# Fitting a minibinder to bacterial arsenite methyltransferase

This site on bacterial arsenite methyltransferase poses a mixed chemical problem. Aromatic and aliphatic side chains on its helices lie beside loops bearing polar groups and a lysine. A binder has to cover the greasy surface without stranding groups that would otherwise hydrogen-bond to water.

Target sequence: MAKHVCPWWLAYAFDNPLRRLFHKPEEIFAPYLQEGMTATDLGCGMGYFSISMARMVGESGKVLSVDLQQQMLDTLMQRAAKAGVASRITPLLCDASTICHHDEVDFALAFWMAHETPDQFNFLTQVQAILKKSGKLLLAEPKLHVTGGEFQKTLRIAHEAGFKHLGSPLISLSHAALFAKQ

Starting binder, 64 residues: MESSREKLKRIFSAIYRILKKLFEEAEKEGGEKAIKAYTLYYNHQLIMAETLDEEELRSILRKN

Folding the sequences together gives this model.
């Protein structure tokens, strides 16, 4: 059970103009995303990050956008079409316990969603398996709902799942960690 | 006698309480009013999370 999952109709409250003041996706992803990369947005919601990632990977790259709610994915693709990047995004409907694709990716984003998974070890093991050898995972958890102590536990689980902690990027409102495969 | 930091925390707490109450009332009605009330309530919590340290944040959230 996710600690902070709201009814689907409240999801629109999370995609609001104030969020754009705190999270500028191009700045967050610039160190990690390049044209031609394959990336995955795990728990993509309505696509706040997916659309920017799609712009950054360009026509030769792609984004696998994963969510457990079809309405989120439908909204994502409508927004992606308006933004001119729909052809770069593959929406994937998956359940809460499974990342339902096996395509290897250069970059994985888990932004404010890992605390909502039923088993973080199982989740992180699956992410580790879909990353290319040189791939990176950026994981962020909301300070509002996740304490520093809880985040330290997540870091230990990631280590046990086969990740090496590379650093802690500064992301507003977040505890964040960058990982590579160990 | 009250520091600027303590005054800020008191203001954040008062706003949090007001917005929480407004959302709880709007939630009973549902619809667009509930979404708007929740947006204000959640956005205030995000601002608090960016401004306050963890202990200060948890203190406000627990009290209210």
């Amino acid at each position: 059970m996710a600690k902070h999952v709201c009814p689907w109709w409240l999801a629109y409250a999370f995609d609001n103009p104030l969020r754009r003041l705190f999270h500028k996706p191009e700045e967050i992803f610039a160190p990690y995303l390049q044209e031609g990369m394959t990336a995955t947005d795990l728990g993509c919601g309505m696509g706040y990050f997916s659309i920017s990632m799609a712009r950054m990977v360009g026509e030769s790259g792609k984004v696998l956008s994963v969510d457990l709610q079809q309405q989120m994915l439908d909204t994502l693709m409508q927004r992606a079409a308006k933004a001119g990047v729909a052809s770069r995004i593959t929406p994937l409907l998956c359940d809460a316990s499974t990342i339902c694709h096996h395509d290897e990716v250069d970059f994985a984003l888990a932004f404010w969603m890992a605390h909502e998974t039923p088993d973080q070890f199982n989740f992180l093991t699956q992410v580790q398996a879909i990353l290319k050898k040189s791939g990176k995972l950026l994981l962020a958890e909301p300070k509002l709902h996740v304490t520093g102590g809880e985040f330290q536990k997540t870091l230990r689980i990631a280590h046990e799942a086969g990740f090496k902690h590379l650093g802690s990027p500064l992301i507003s409102l977040s505890h964040a960690a960058l990982f590579a495969k160990q | 006698m009250e520091s600027s930091r303590e005054k800020l925390k008191r203001i954040f707490s008062a706003i949090y309480r007001i917005l929480k109450k407004l959302f709880e009332e709007a939630e009973k009605e549902g619809g667009e009013k509930a979404i708007k009330a929740y947006t204000l309530y959640y956005n205030h919590q995000l601002i608090m999370a960016e401004t306050l340290d963890e202990e200060e944040l948890r203190s406000i959230l627990r009290k209210n």

All structures and binding effects here are model predictions, so experiments might show something different. Each trial makes one or more replacements in the template, meaning the best design so far. The first template is the starting binder, which has no reliable placement on the target.

## 1. R58Y

It seems from the prediction that R58Y, placed in the template, favors binding. The binder now docks, with Y58 on its third helix hydrogen-bonding to the backbone of target K143, H145 and V146 and resting against L144 and T147. Tyrosine plausibly suits this loop by offering both a ring and a polar tip. This becomes the template.

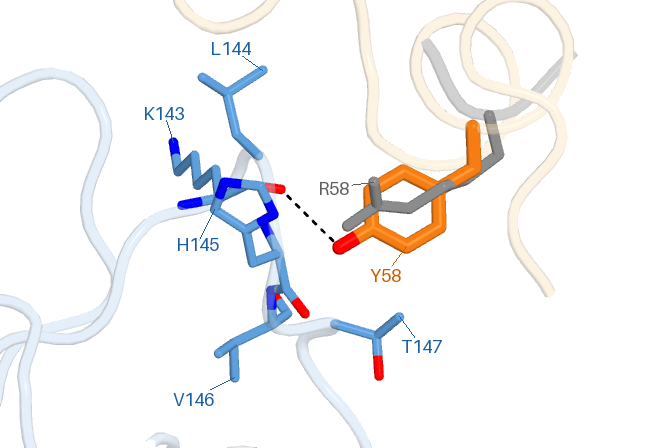
R58Y beside target K143 through T147, with the old side chain gray, the new one orange and target residues blue. These views use one predicted model apiece and draw its polar contacts as dashes; the text goes by what most predictions agree on, which may be fewer bonds.

## 2. T39S

T39S appears to impair predicted binding severely. T39, on the binder's second helix, only grazes target A13, yet removing its methyl group leaves no dependable pose. So slight a contact doesn't explain the loss, and T39 stays.

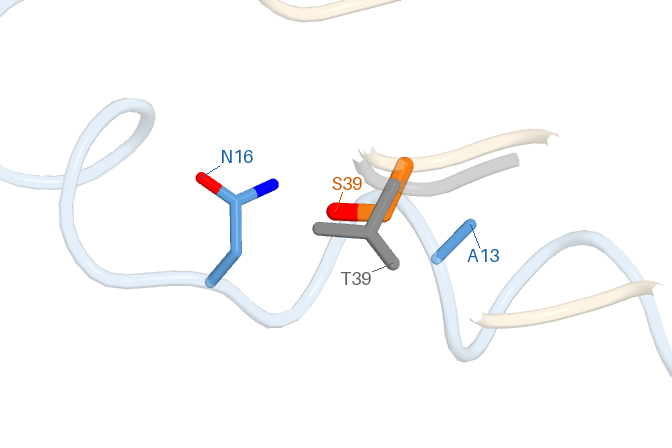
T39S with target A13 and N16.

## 3. N43Y

For this binder, N43Y hinders modelled binding. N43, a turn further along, hydrogen-bonds to target N16 and lies against L18. With tyrosine the docking becomes uncertain, perhaps because the larger ring cannot preserve that arrangement here. The template is unchanged.

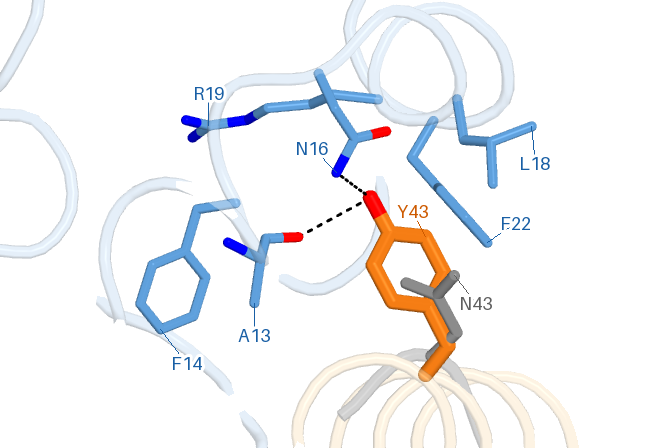
N43Y with target A13, F14, N16, L18, R19 and F22.

## 4. T39S/N43Y/E50D

It seems that T39S/N43Y/E50D is highly favorable to predicted binding, and all three enter the template.

The pose shifts. Where T39 grazed target A13, S39 sits against it and hydrogen-bonds to its backbone and to N16. Y43 gives up the N16 bond that N43 made, bonds to the target's F14 backbone, and packs against F14, L18, R19 and F22. E50 rested on target F22 and L173, whereas the shorter D50 forms a salt bridge with K143 and adds a backbone hydrogen bond to its L173 contact.

Elsewhere, binder I35 gains target Y12 and A13, and binder Y42 gains L144. Binder A34, Y38 and I47 lose target W9, F14 and L18, respectively.

Two of these replacements are setbacks alone, so context matters. Serine may take over the N16 bond and free position 43 for a ring, but E50D is never tested separately, and the credit belongs to the set.

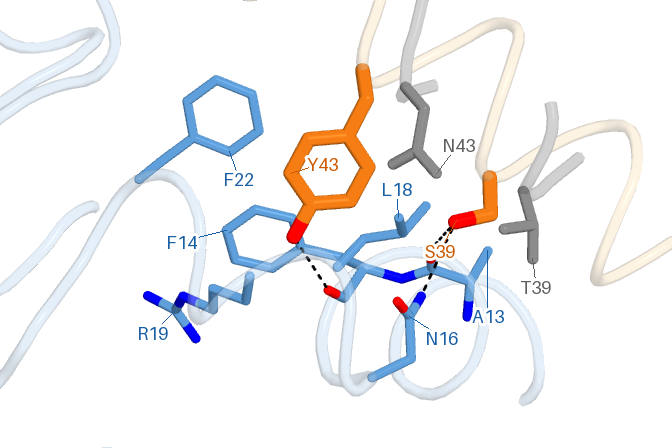
N43Y and T39S with target A13, F14, N16, L18, R19 and F22.

## 5. Y43F

Y43F appears to weaken computed binding sharply. Phenylalanine keeps the packing against target F14, L18, R19 and F22 but loses the hydrogen bond to the F14 backbone. Only the hydroxyl has gone, which suggests that this bond matters greatly. Y43 stays.

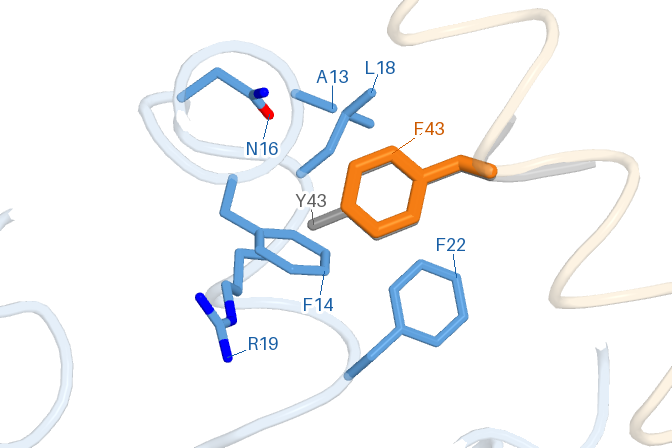
Y43F with target A13, F14, N16, L18, R19 and F22.

## 6. A34I

For this binder, A34I hinders predicted binding. A34, on the second helix, has no consistent target contact, while isoleucine reaches target W9. The added contact doesn't explain the decline, though a beta-branched residue may suit the helix less well. Alanine is kept.

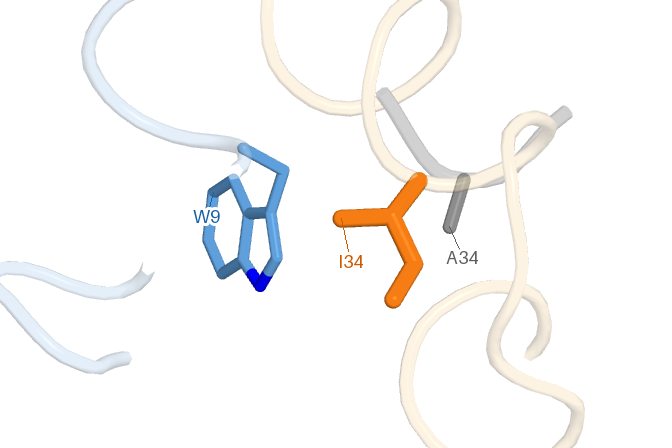
A34I with target W9.

## 7. Y38S

It seems that Y38S is unfavorable to modelled binding. Y38 covers target W9, L10 and A13, while serine just brushes W9 and A13. Binder E27, I35 and Y43 pick up target W8, W9 and L173 between them, but I35 loses A13, and binder Y42 loses L144 and its hydrogen bond to H145. The smaller side chain may let the helix settle differently. Y38 stays.

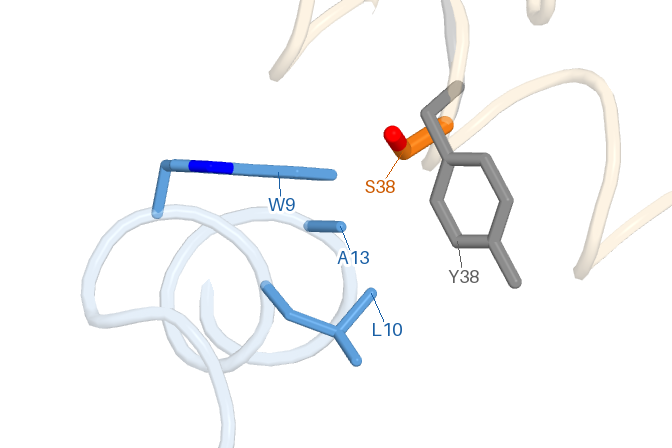
Y38S with target W9, L10 and A13.

## 8. L61D

L61D appears to impair predicted binding badly and is dropped. L61, on the third helix, makes only glancing contact with target L144, and aspartate makes none that persists. That hardly accounts for the damage; a charge here might instead disturb the binder's own packing.

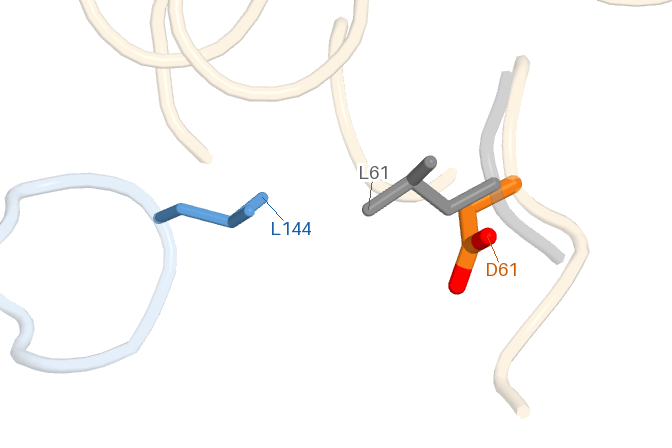
L61D with target L144.

## 9. A49L/D50P/E54W

For this binder, A49L/D50P/E54W greatly hinders modelled binding, and no reliable pose remains. In the template, A49 fits against target K143 and L144, D50 holds K143 and L173, and E54 lies on T147 while hydrogen-bonding to the G148 backbone. Crowding, lost carboxylates and a helix-disrupting proline could each contribute. None is kept.

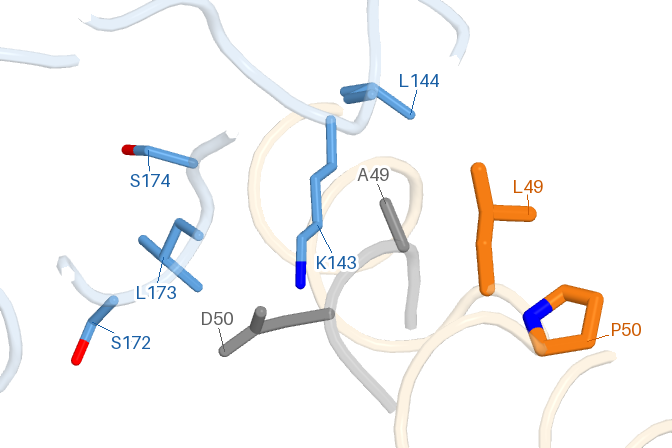
D50P and A49L laid onto the template's pose, with target K143, L144 and S172 through S174.

## 10. F23V/Q45P/E54R

It seems that F23V/Q45P/E54R is strongly unfavorable to predicted binding, leaving the docking unresolved. F23, on the first helix, had skimmed target W9, Q45 had packed against L144, and E54 had met T147 and G148. A mid-helix proline and a charge reversal are both suspects, but they can't be separated. The template stands.

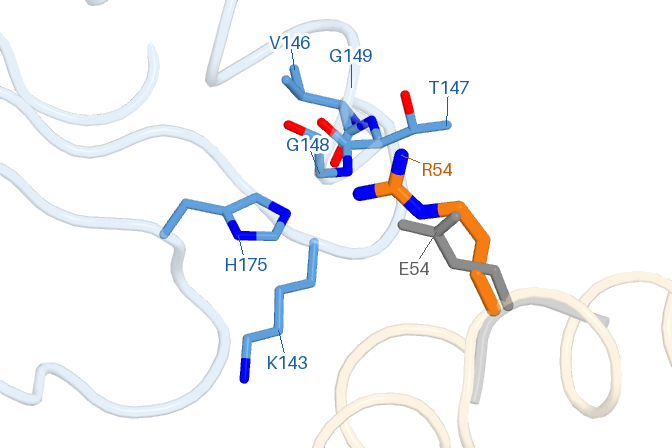
E54R laid onto the template's pose, with target K143, V146 through G149 and H175.

## 11. Y43L

Y43L appears to reduce computed binding substantially. Leucine still reaches target F14 and F22 but loses L18, R19 and the backbone hydrogen bond. Binder I35 and S39 also stop packing against target A13, and S39 loses its bond to N16. As with phenylalanine, hydrophobicity alone looks insufficient, so Y43 stays.

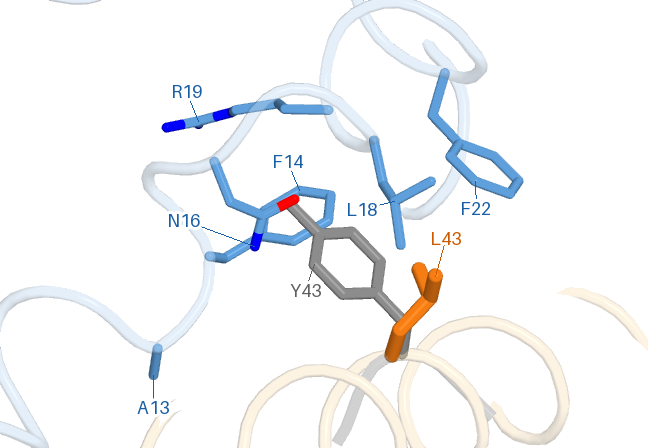
Y43L with target A13, F14, N16, L18, R19 and F22.

## 12. F23Y/S39N/Y43H

For this binder, F23Y/S39N/Y43H is a major hindrance to predicted binding, with no trustworthy pose. Asparagine may be too large for the place S39 fills by target A13 and N16, and histidine too short to reach the F14 backbone. Position 23 changes too, so blame is uncertain. All three are discarded.

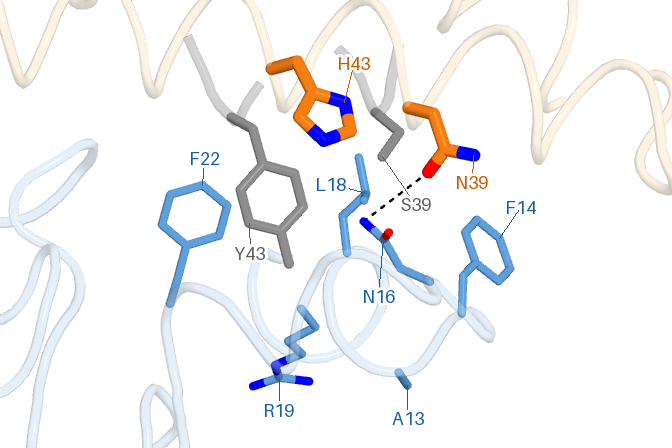
Y43H and S39N with target A13, F14, N16, L18, R19 and F22.

## 13. L40H

It seems that L40H is very unfavorable to modelled binding. L40 only just meets target L18, yet histidine leaves the binder without a settled placement. The contacts don't explain this, although leucine may support the binder's fold. L40 stays.

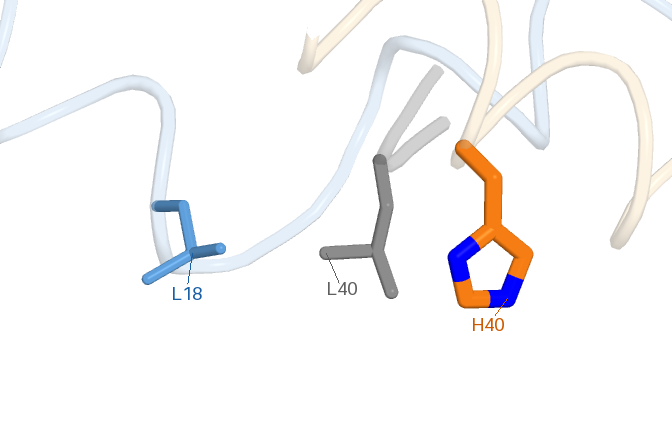
L40H with target L18.

## 14. F23W

F23W appears to have essentially no effect on predicted binding. The larger ring turns a light touch on target W9 into real packing, with no evident gain. The template keeps F23.

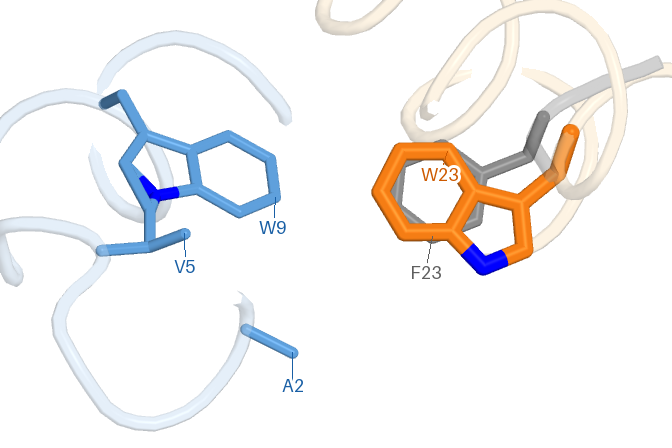
F23W with target A2, V5 and W9.

## 15. F23L/Y43A/L61V

For this binder, F23L/Y43A/L61V heavily hinders computed binding, and the pose becomes unreliable. Alanine removes the ring and hydroxyl that engage target F14, making it a likely contributor. The other two replacements trim residues that graze target W9 and L144, and their share is unknown. None is carried forward.

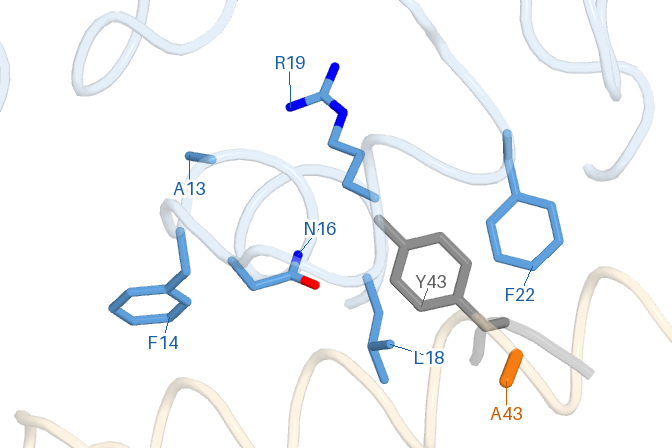
Y43A with target A13, F14, N16, L18, R19 and F22.

## 16. Y42L

It seems that Y42L is deeply unfavorable to predicted binding. Y42 packs against target F14, L144 and H145 and hydrogen-bonds to H145, linking the helical patch to the loop. Leucine gives no dependable pose, probably because it lacks that reach and polar tip. Y42 stays.

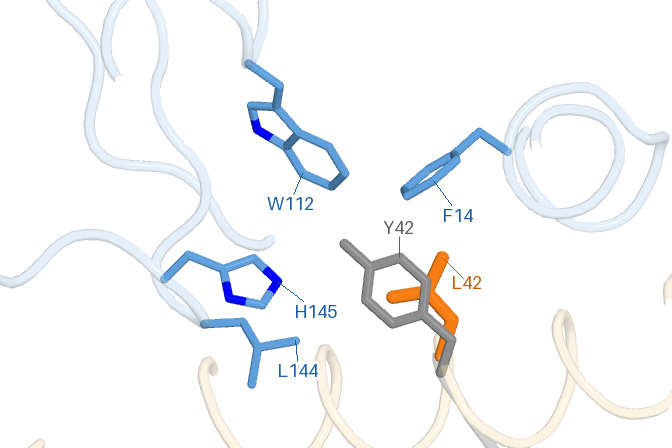
Y42L with target F14, W112, L144 and H145.

## 17. Y38F

Y38F appears to impair modelled binding severely and is not kept. Y38 packs against target W9, L10 and A13 with no hydrogen bond to the target evident, yet phenylalanine cannot hold a reliable pose. The contacts explain neither this nor why serine fares less badly.

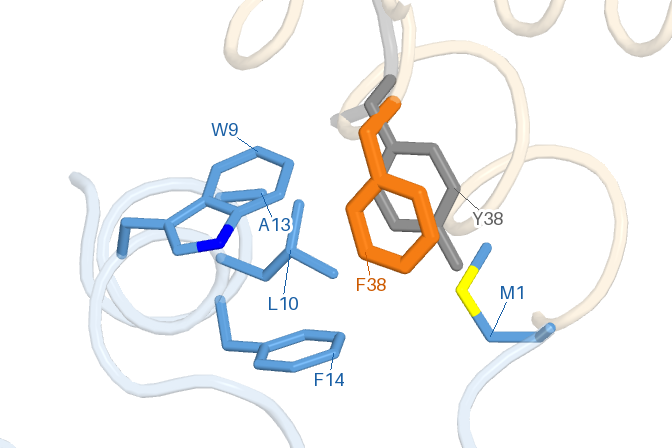
Y38F with target M1, W9, L10, A13 and F14.

## What this target wants from a binder

The best design is the one from trial 4, carrying T39S/N43Y/E50D/R58Y. It has a confidently modelled interface and far better predicted binding than the start.

Final sequence: MESSREKLKRIFSAIYRILKKLFEEAEKEGGEKAIKAYSLYYYHQLIMADTLDEEELYSILRKN

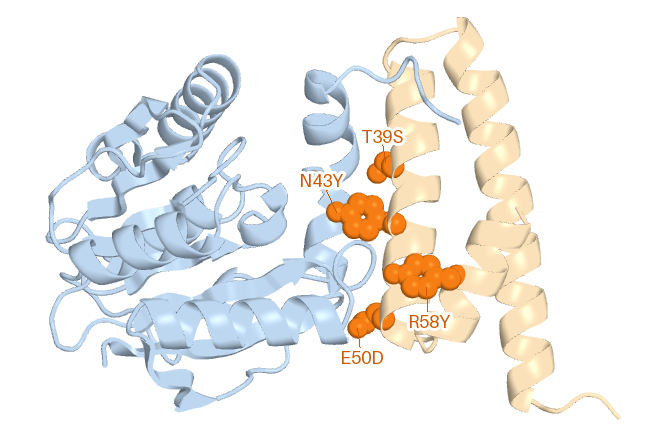
The final complex, with the target pale blue, the binder pale orange and side chains that differ from the start as orange spheres.

The predictions favor an interface carried by the binder's second helix, with tyrosines at 38, 42 and 43. Y38 covers target W9, L10 and A13, Y42 bridges F14 and H145, and Y43 combines broad packing with a bond to the F14 backbone.

The favored pose also has small, polar S39 by target A13 and N16, acidic D50 by K143, and E54 by the G148 backbone, though their individual contributions here are not isolated. Binder I35, Q45, L46, I47 and A49 supply further packing, with L46 against target F14, W112, L144 and L173. Y58 first brings a reliable pose but is not among the final design's main contacts.

The predictions argue against swapping the three tyrosines for purely hydrophobic residues, putting polar or charged groups at 40 or 61 and, less certainly, placing proline in the second helix. Extra bulk toward target W9, from position 23 or 34, brings no predicted gain. Replacements that fare poorly alone can still be worth testing together.